How does an antibody grip a surface where opposite charges sit side by side among nonpolar groups? The site on this Nudix hydrolase domain-containing protein from Mesorhizobium mixes glutamates and arginines with leucines, alanines and a phenylalanine, spread over helices, loops and a strand.

Target sequence: MLEAALVTDRSPSETLTHAGGVVYRSRDGSVEFLLVTARRQPGEWVLPKGHIEEGEQPDQAAVREVEEEAGVRTRVVRPLGDLELVVYGQPQRIAFFLMLAAGDGEDREGRRFGWFGLEEALSRITFAESRELIARAAGLLEKAR

Starting antibody Fv: VH: QVQLVQSGAEVKKPGESVKVSCKASGYDFNYHHLHWVRQAPGQGLEWMGWIFPQIGLTQYNEKFKGRVTITADKSTSTAYMELSSLRSEDTAVYYCARLLNSFSYWGQGTTVTVSS VL: DIQMTQSPSSLSASVGDRVTITCKASQNIINALAWYQQKPGKAPKLLISSASRLQSGVPSRFSGSGSGTDFTLTISSLQPEDFATYFCQQGYSASATFGQGTKVEIK

Predicted complex (target, then binder):
């Protein structure tokens, strides 16, 4: 575990650059997860995430990015962990959060997103690390019941 | 440090079953996928399936569906792979592994020999 | 299922040679490609992740390149300890598929 000051003032490889989430909602007694498609890869399903803006905390960035990408308002339930991914040749250190959708959200045109039950979400999601985050979210939610 | 320690070698006859164990340490076993991969003599690596222990969720390679069962004991941080109705072509080294894009960790392998 | 096809299946080379091994995915896997080295009687050892990210402790003579469907492992100057079998593996989908392997033998 790194102190916040050490993370923010240390080498770029230890500094968070992005934030995102595993967003869930309850529907008819079952849990669904939010996935979005990549803009350049229409068959690629991913977790919502984006760049942390100057002066923004990672959890604030995650909430903002989910709303921008899928029109879903959320609240952060807890951290899920950080990932380091290589995207277009650049390392990204991404903070991921377990996030509860607040209310029904707003319909948004053309954002290429969907809500999926656990089995379908695990089948659709790309990359092993993201698949593990969804499974971890499901495990935490089941334990809390 | 992550470690995956597997049970010892097995010799079986066709039609029998084998159950291989994989004891994990150095990480939170319940909240990570654990894969099983086998390798027949002189051959490549063949994915068999995975388990996510916290919720007992599994996915299997369709080739083995109906013959393979992957389980986990959360209290002992141990995963098991059972392969039934063994055939001579099931002779292989069986590995448990954590497989991610950024890293992997492998057990030492368990040799299973199926002969009459 | 995503098929991973390696080429060649085997090769003979001398110490100091440049060795190139290719791996083709049956569909776009972006950069979700790993390279492993395996010596007889041992578990596979991860060399390169995310197509090009060299693992800690792996000599810099190893490099990976490619994205999408076509990937290459290069050993710039082969050493005696590099005679082994090499596998690619995709980490894009839930079923981890491996290439059939490339055996690198001493000439």
């Amino acid at each position: 575990m790194l102190e916040a000051a050490l993370v923010t003032d240390r080498s770029p490889s230890e500094t968070l650059t992005h934030a995102g989430g595993v967003v869930y909602r309850s529907r008819d007694g079952s849990v669904e997860f939010l996935l979005v498609t990549a803009r350049r890869q229409p068959g690629e399903w991913v977790l919502p995430k984006g760049h942390i803006e100057e002066g923004e905390q990672p959890d604030q960035a995650a909430v903002r990015e989910v709303e921008e990408e899928a029109g879903v308002r959320t609240r952060v339930v807890r951290p899920l962990g950080d990932l380091e991914l290589v995207v277009y040749g650049q390392p990204q250190r991404i903070a991921f959060f377990l996030m509860l959708a607040a209310g029904d959200g707003e319909d948004r045109e053309g954002r290429r997103f969907g809500w999926f039950g656990l089995e379908e979400a695990l089948s659709r999601i790309t990359f092993a690390e993201s698949r593990e985050l969804i499974a971890r979210a499901a495990g935490l939610l089941e334990k809390a019941r | 440090q992550v470690q995956l320690v597997q049970s010892g070698a097995e010799v079986k006859k066709p039609g029998e079953s084998v159950k291989v164990s994989c004891k994990a340490s150095g990480y939170d076993f319940n909240y990570h996928h654990l894969h099983w991969v086998r390798q027949a003599p002189g051959q490549g690596l063949e994915w068999m399936g995975w388990i996510f222990p916290q919720i007992g969720l599994t996915q299997y390679n369709e080739k083995f569906k109906g013959r393979v069962t992957i389980t986990a004991d959360k209290s002992t941080s141990t995963a098991y792979m059972e392969l039934s109705s063994l055939r001579s072509e099931d002779t292989a080294v069986y590995y448990c592994a954590r497989l991610l894009n950024s890293f992997s960790y492998w057990g030492q392998g368990t040799t299973v020999t199926v002969s009459s | 299922d995503i098929q991973m096809t390696q080429s060649p299946s085997s090769l003979s080379a001398s110490v100091g040679d440049r060795v190139t091994i290719t791996c083709k995915a049956s569909q776009n896997i972006i950069n979700a490609l790993a390279w492993y080295q395996q010596k007889p009687g041992k578990a596979p050892k991860l060399l390169i992740s995310s197509a090009s990210r060299l693992q800690s402790g792996v000599p810099s003579r190893f490099s990976g390149s490619g994205s999408g469907t076509d990937f290459t492992l290069t050993i710039s100057s082969l050493q005696p300890e590099d005679f082994a079998t090499y596998f690619c593996q995709q980490g894009y989908s839930a079923s981890a598929t491996f290439g059939q392997g490339t055996k690198v033998e001493i000439k």

Binder residues are marked HC (heavy chain) or LC (light chain), unmarked residues belong to the target, and numbering runs sequentially along each chain. All structures and binding outcomes here are computed estimates, with none measured. Each mutant is compared with the parent, the best design up to that point.

What happens when HC W50V, HC Q54N, HC L100K and LC N28L come together? HC W50 has no steady contact, HC Q54 lies against G139, HC L100 against A128 and E129, and LC N28 hydrogen-bonds to Q41. Predicted affinity decreases sharply. In a different pose, HC K100 forms a salt bridge with E132, HC N54 grazes L122, and the other new residues find no steady partner. The bridge apparently cannot offset the losses, though no single substitution can be blamed.

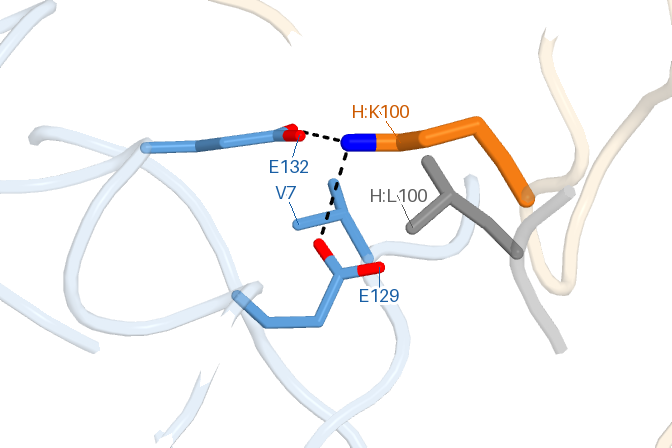
HC L100K near V7, E129 and E132, with the old binder laid onto the new pose; old side chain gray, new orange, target blue. Only one of the repeated predictions is pictured each time, with dashes for its possible hydrogen bonds; some don't hold up in repeat predictions, and the text doesn't count them.

HC I55 rests against E142, so what does HC I55F do? It is expected to hurt badly. No reliable pose emerges, leaving no contacts to explain the result, though the rigid ring may be too bulky here.

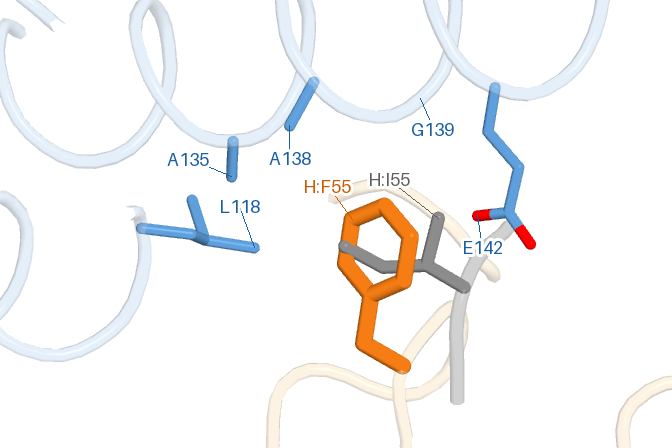
HC I55F near L118, A138 and E142.

How does LC S50M fare, replacing a serine that touches V86? It outperforms the parent in silico and takes its place. The longer, nonpolar methionine reaches both L85 and V86, probably covering more of this hydrophobic strand.

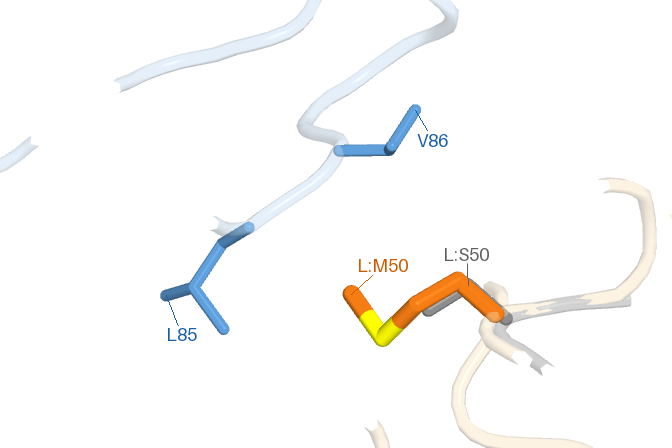
LC S50M with L85 and V86.

What about HC F52L, HC F103Y, LC A32R and LC R53K together? HC F52 sits on A135 and R136, HC F103 has no steady contact, LC A32 touches F127, and LC R53 pairs with E84. Predicted affinity increases, and all four are kept. The pose shifts: HC L52 meets L122 and R131, HC Y103 reaches L6, and LC K53 retains the E84 salt bridge while touching V86. LC R32 stays on F127 and bridges to E129. Charge pairing and repacking may both contribute, but the credit cannot be divided.

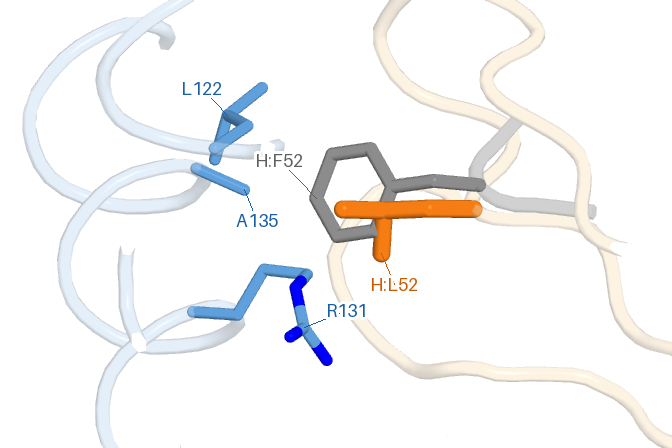
HC F52L with L122, R131 and A135, the old binder laid onto the new pose.

HC L100 now touches L6, and LC N28 brushes Q41. What follows from HC L100N with LC N28D? The pair is expected to help, and this mutant becomes the parent. Neither new residue holds a steady contact. Elsewhere, HC I55 gains L118 and HC H32 loses a hydrogen bond to R136, so the contacts offer no clear explanation.

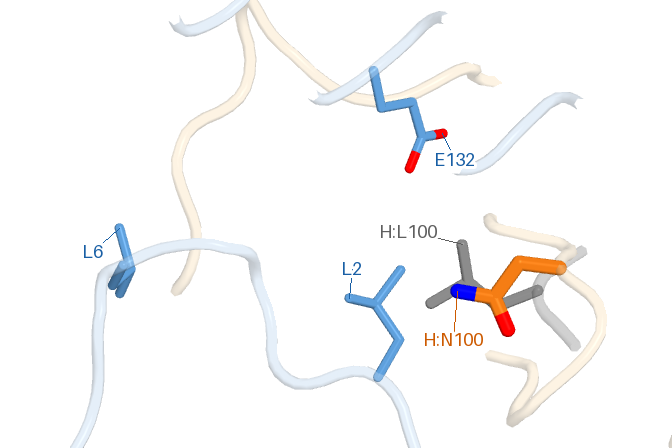
HC L100N near L2, L6 and E132.

What comes of HC Y31E with HC S102M, where the tyrosine covers A135, R136 and G139 and the serine grazes E84? Predicted affinity is about level, so the parent stays. HC M102 also only skims E84. In a shifted pose, HC E31 gives up G139 and forms a salt bridge with R136, while HC D28 loses its own. One bridge may simply replace another.

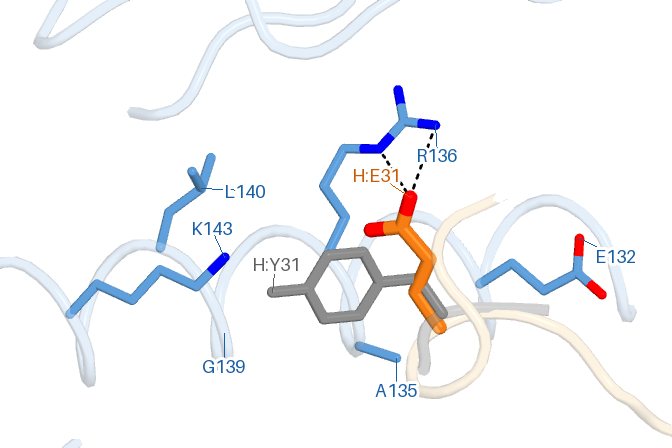
HC Y31E near A135, R136 and G139.

HC H33 nestles against A128, R131 and E132, hydrogen-bonding to the latter two. How does HC H33E compare? It underperforms in silico. The glutamate bridges to R131 and keeps the backbone hydrogen bond to E132, but brings its negative charge close to that residue's. Histidine probably suits this spot because it can bond with both oppositely charged neighbours.

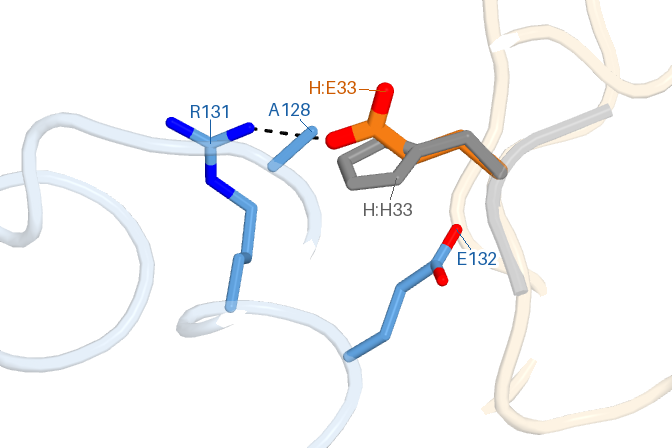
HC H33E with A128, R131 and E132.

What is the effect of HC S102N with HC Y103F? The serine grazes E84, while the tyrosine now touches E3 and hydrogen-bonds to the backbone of L2 and A4. Predicted affinity barely moves, and neither substitution is kept. HC N102 still just brushes E84, and HC F103 has no steady contact, suggesting that the tyrosine's bonds add little.

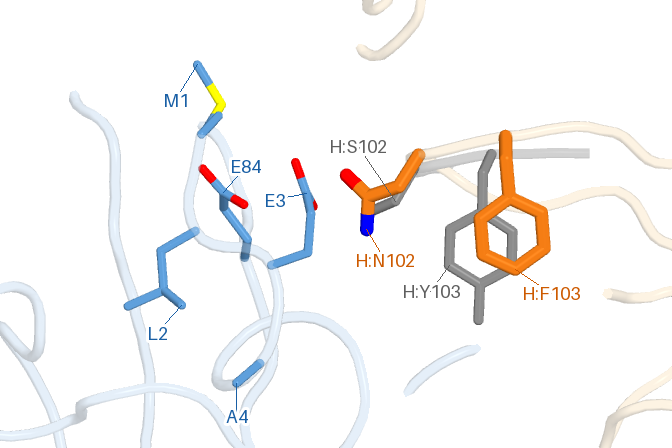
HC Y103F and HC S102N near L2, E3, A4 and E84.

And HC L52Q, at the leucine lying against L122, R131 and A135? Predicted affinity decreases steeply, and the mutant cannot be placed with confidence. A polar amide plausibly fits poorly among a leucine, an alanine and the hydrocarbon stem of an arginine.

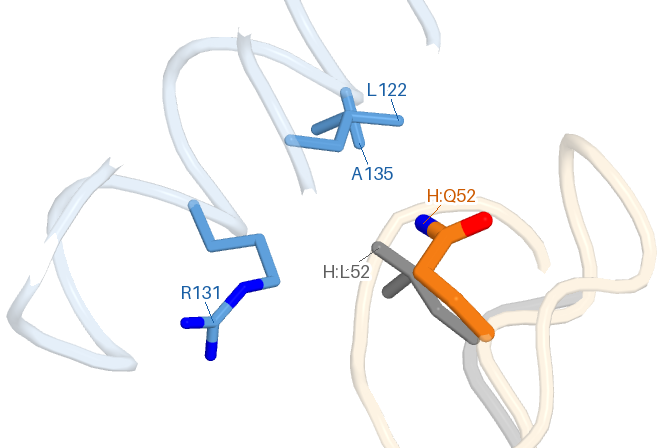
HC L52Q with L122, R131 and A135, the mutant laid onto the parent's pose.

What do the aromatic substitutions HC Y31W and LC N31Y bring? HC Y31 spans A135, R136 and G139, and LC N31 hydrogen-bonds to the V86 backbone. They are expected to hurt. LC Y31 trades that bond for packing on V86, V87 and Y88, while HC W31 keeps only R136. The pose shifts, separating HC L52 from L122 and breaking the HC D28 salt bridge. Gains on the strand seem to cost grip on the helices.

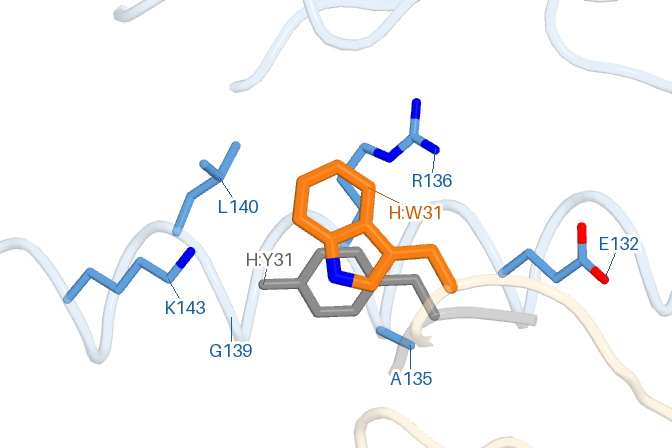
HC Y31W near A135, R136 and G139.

HC D28 pairs with R136, and LC M50 covers L85 and V86. Where does HC D28T with LC M50S land? It roughly ties in silico, leaving the parent in place. The pose shifts, HC T28 has no steady partner, and LC S50 touches only V86. The contacts do not explain the tie, but the methionine's earlier advantage may depend on its setting.

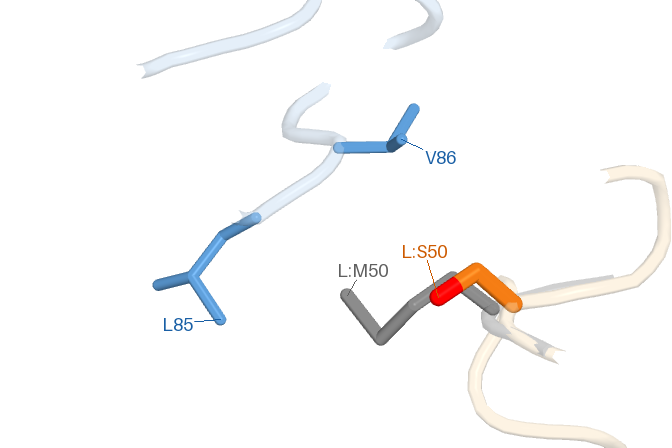
LC M50S with L85 and V86.

What does HC Y103N do alone, replacing the tyrosine that contacts L2, E3 and A4? Predicted affinity is essentially unchanged, and the parent remains. The asparagine makes no steady contact, while a shift lets HC H32 hydrogen-bond to R136. As with phenylalanine, the link to the target's N terminus looks dispensable.

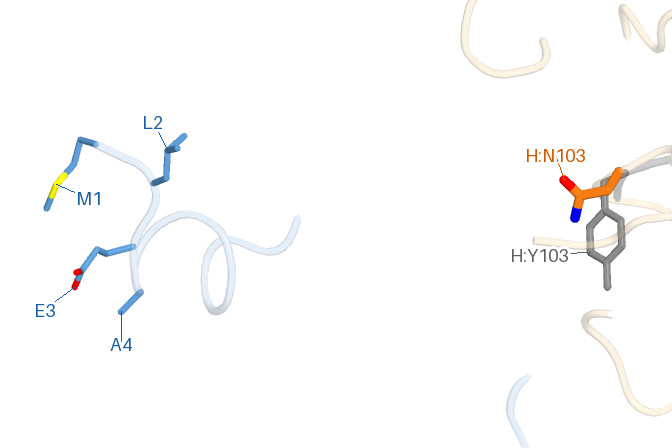
HC Y103N near L2, E3 and A4.

How about HC D28Y with HC H33T, replacing the partner of R136 and the histidine on A128, R131 and E132? This mutant underperforms in silico. HC Y28 touches E3 instead, and HC T33 scarcely reaches R131 and E132. Losing the histidine is the likelier cause, since HC H33E also hurts the prediction and an earlier mutant tolerates losing HC D28, but the pairing leaves doubt.

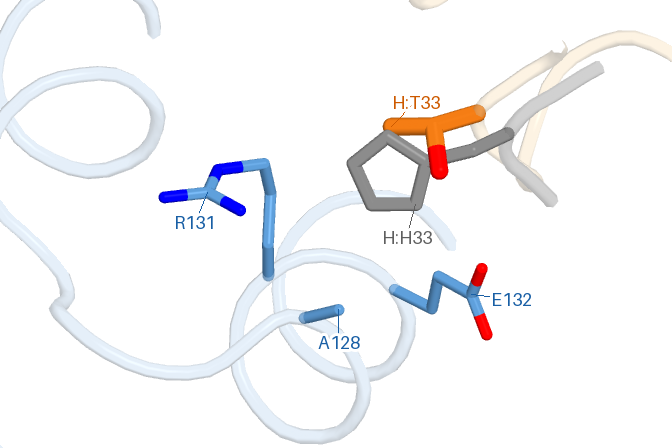
HC H33T with A128, R131 and E132.

What results from HC L52I, HC N101D, HC S102Q and LC I30P? HC L52 touches L122, R131 and A135, HC N101 hydrogen-bonds to E129, HC S102 grazes E84, and LC I30 brushes E44 and F127. The combination is expected to hurt severely. In a shifted pose, HC I52 keeps only R131, HC D101 puts negative charge beside E129, and HC Q102 and LC P30 make only glancing contact. Repulsion and lost packing are both plausible causes.

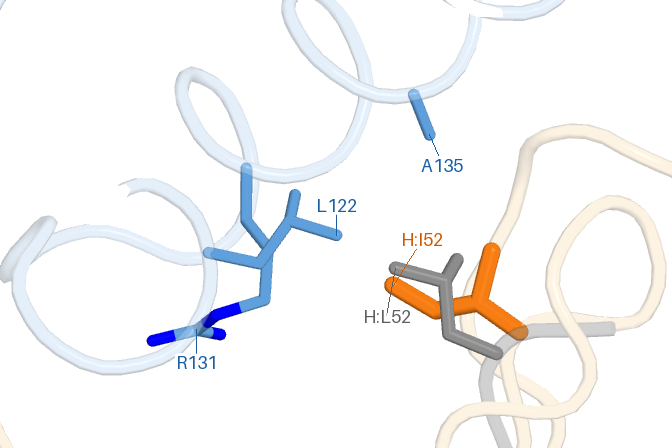
HC L52I with L122, R131 and A135.

The best design overall carries HC F52L, HC L100N, HC F103Y, LC N28D, LC A32R, LC S50M and LC R53K. It far outperforms the start in silico, with a confidently predicted interface.

Final sequence: VH: QVQLVQSGAEVKKPGESVKVSCKASGYDFNYHHLHWVRQAPGQGLEWMGWILPQIGLTQYNEKFKGRVTITADKSTSTAYMELSSLRSEDTAVYYCARLNNSYSYWGQGTTVTVSS VL: DIQMTQSPSSLSASVGDRVTITCKASQDIINRLAWYQQKPGKAPKLLISMASKLQSGVPSRFSGSGSGTDFTLTISSLQPEDFATYFCQQGYSASATFGQGTKVEIK

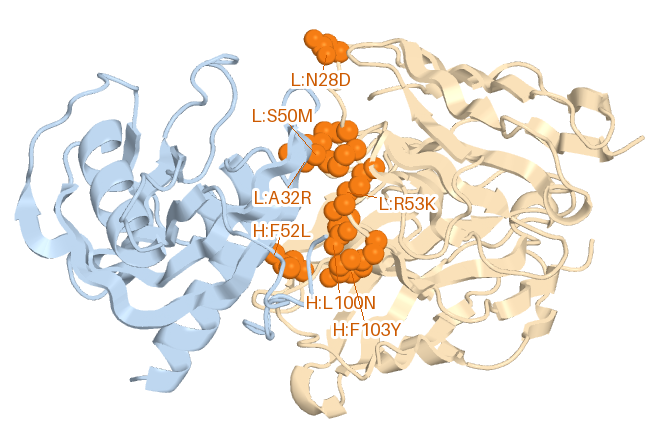
The final complex, target pale blue and binder pale orange, with side chains that differ from the start as orange spheres.

What does this target want? The predictions favor a histidine at HC 33, bonding with R131 and E132, and aliphatic side chains on the nonpolar helical patch: leucine at HC 52 against L122 and A135, and isoleucine at HC 55 against L118 and L122. The best design also meets E129 with neutral HC N101 and positive LC R32, E84 with LC K53, and the V86 backbone with LC N31, though none of these is tested alone. Methionine at LC 50 suits L85 and V86 but may be optional, and HC 102 and HC 103 appear tolerant. The predictions argue against acids beside E132 and probably E129, a polar amide at HC 52, a bulky ring at HC 55, and enlarging HC 31 and LC 31 together.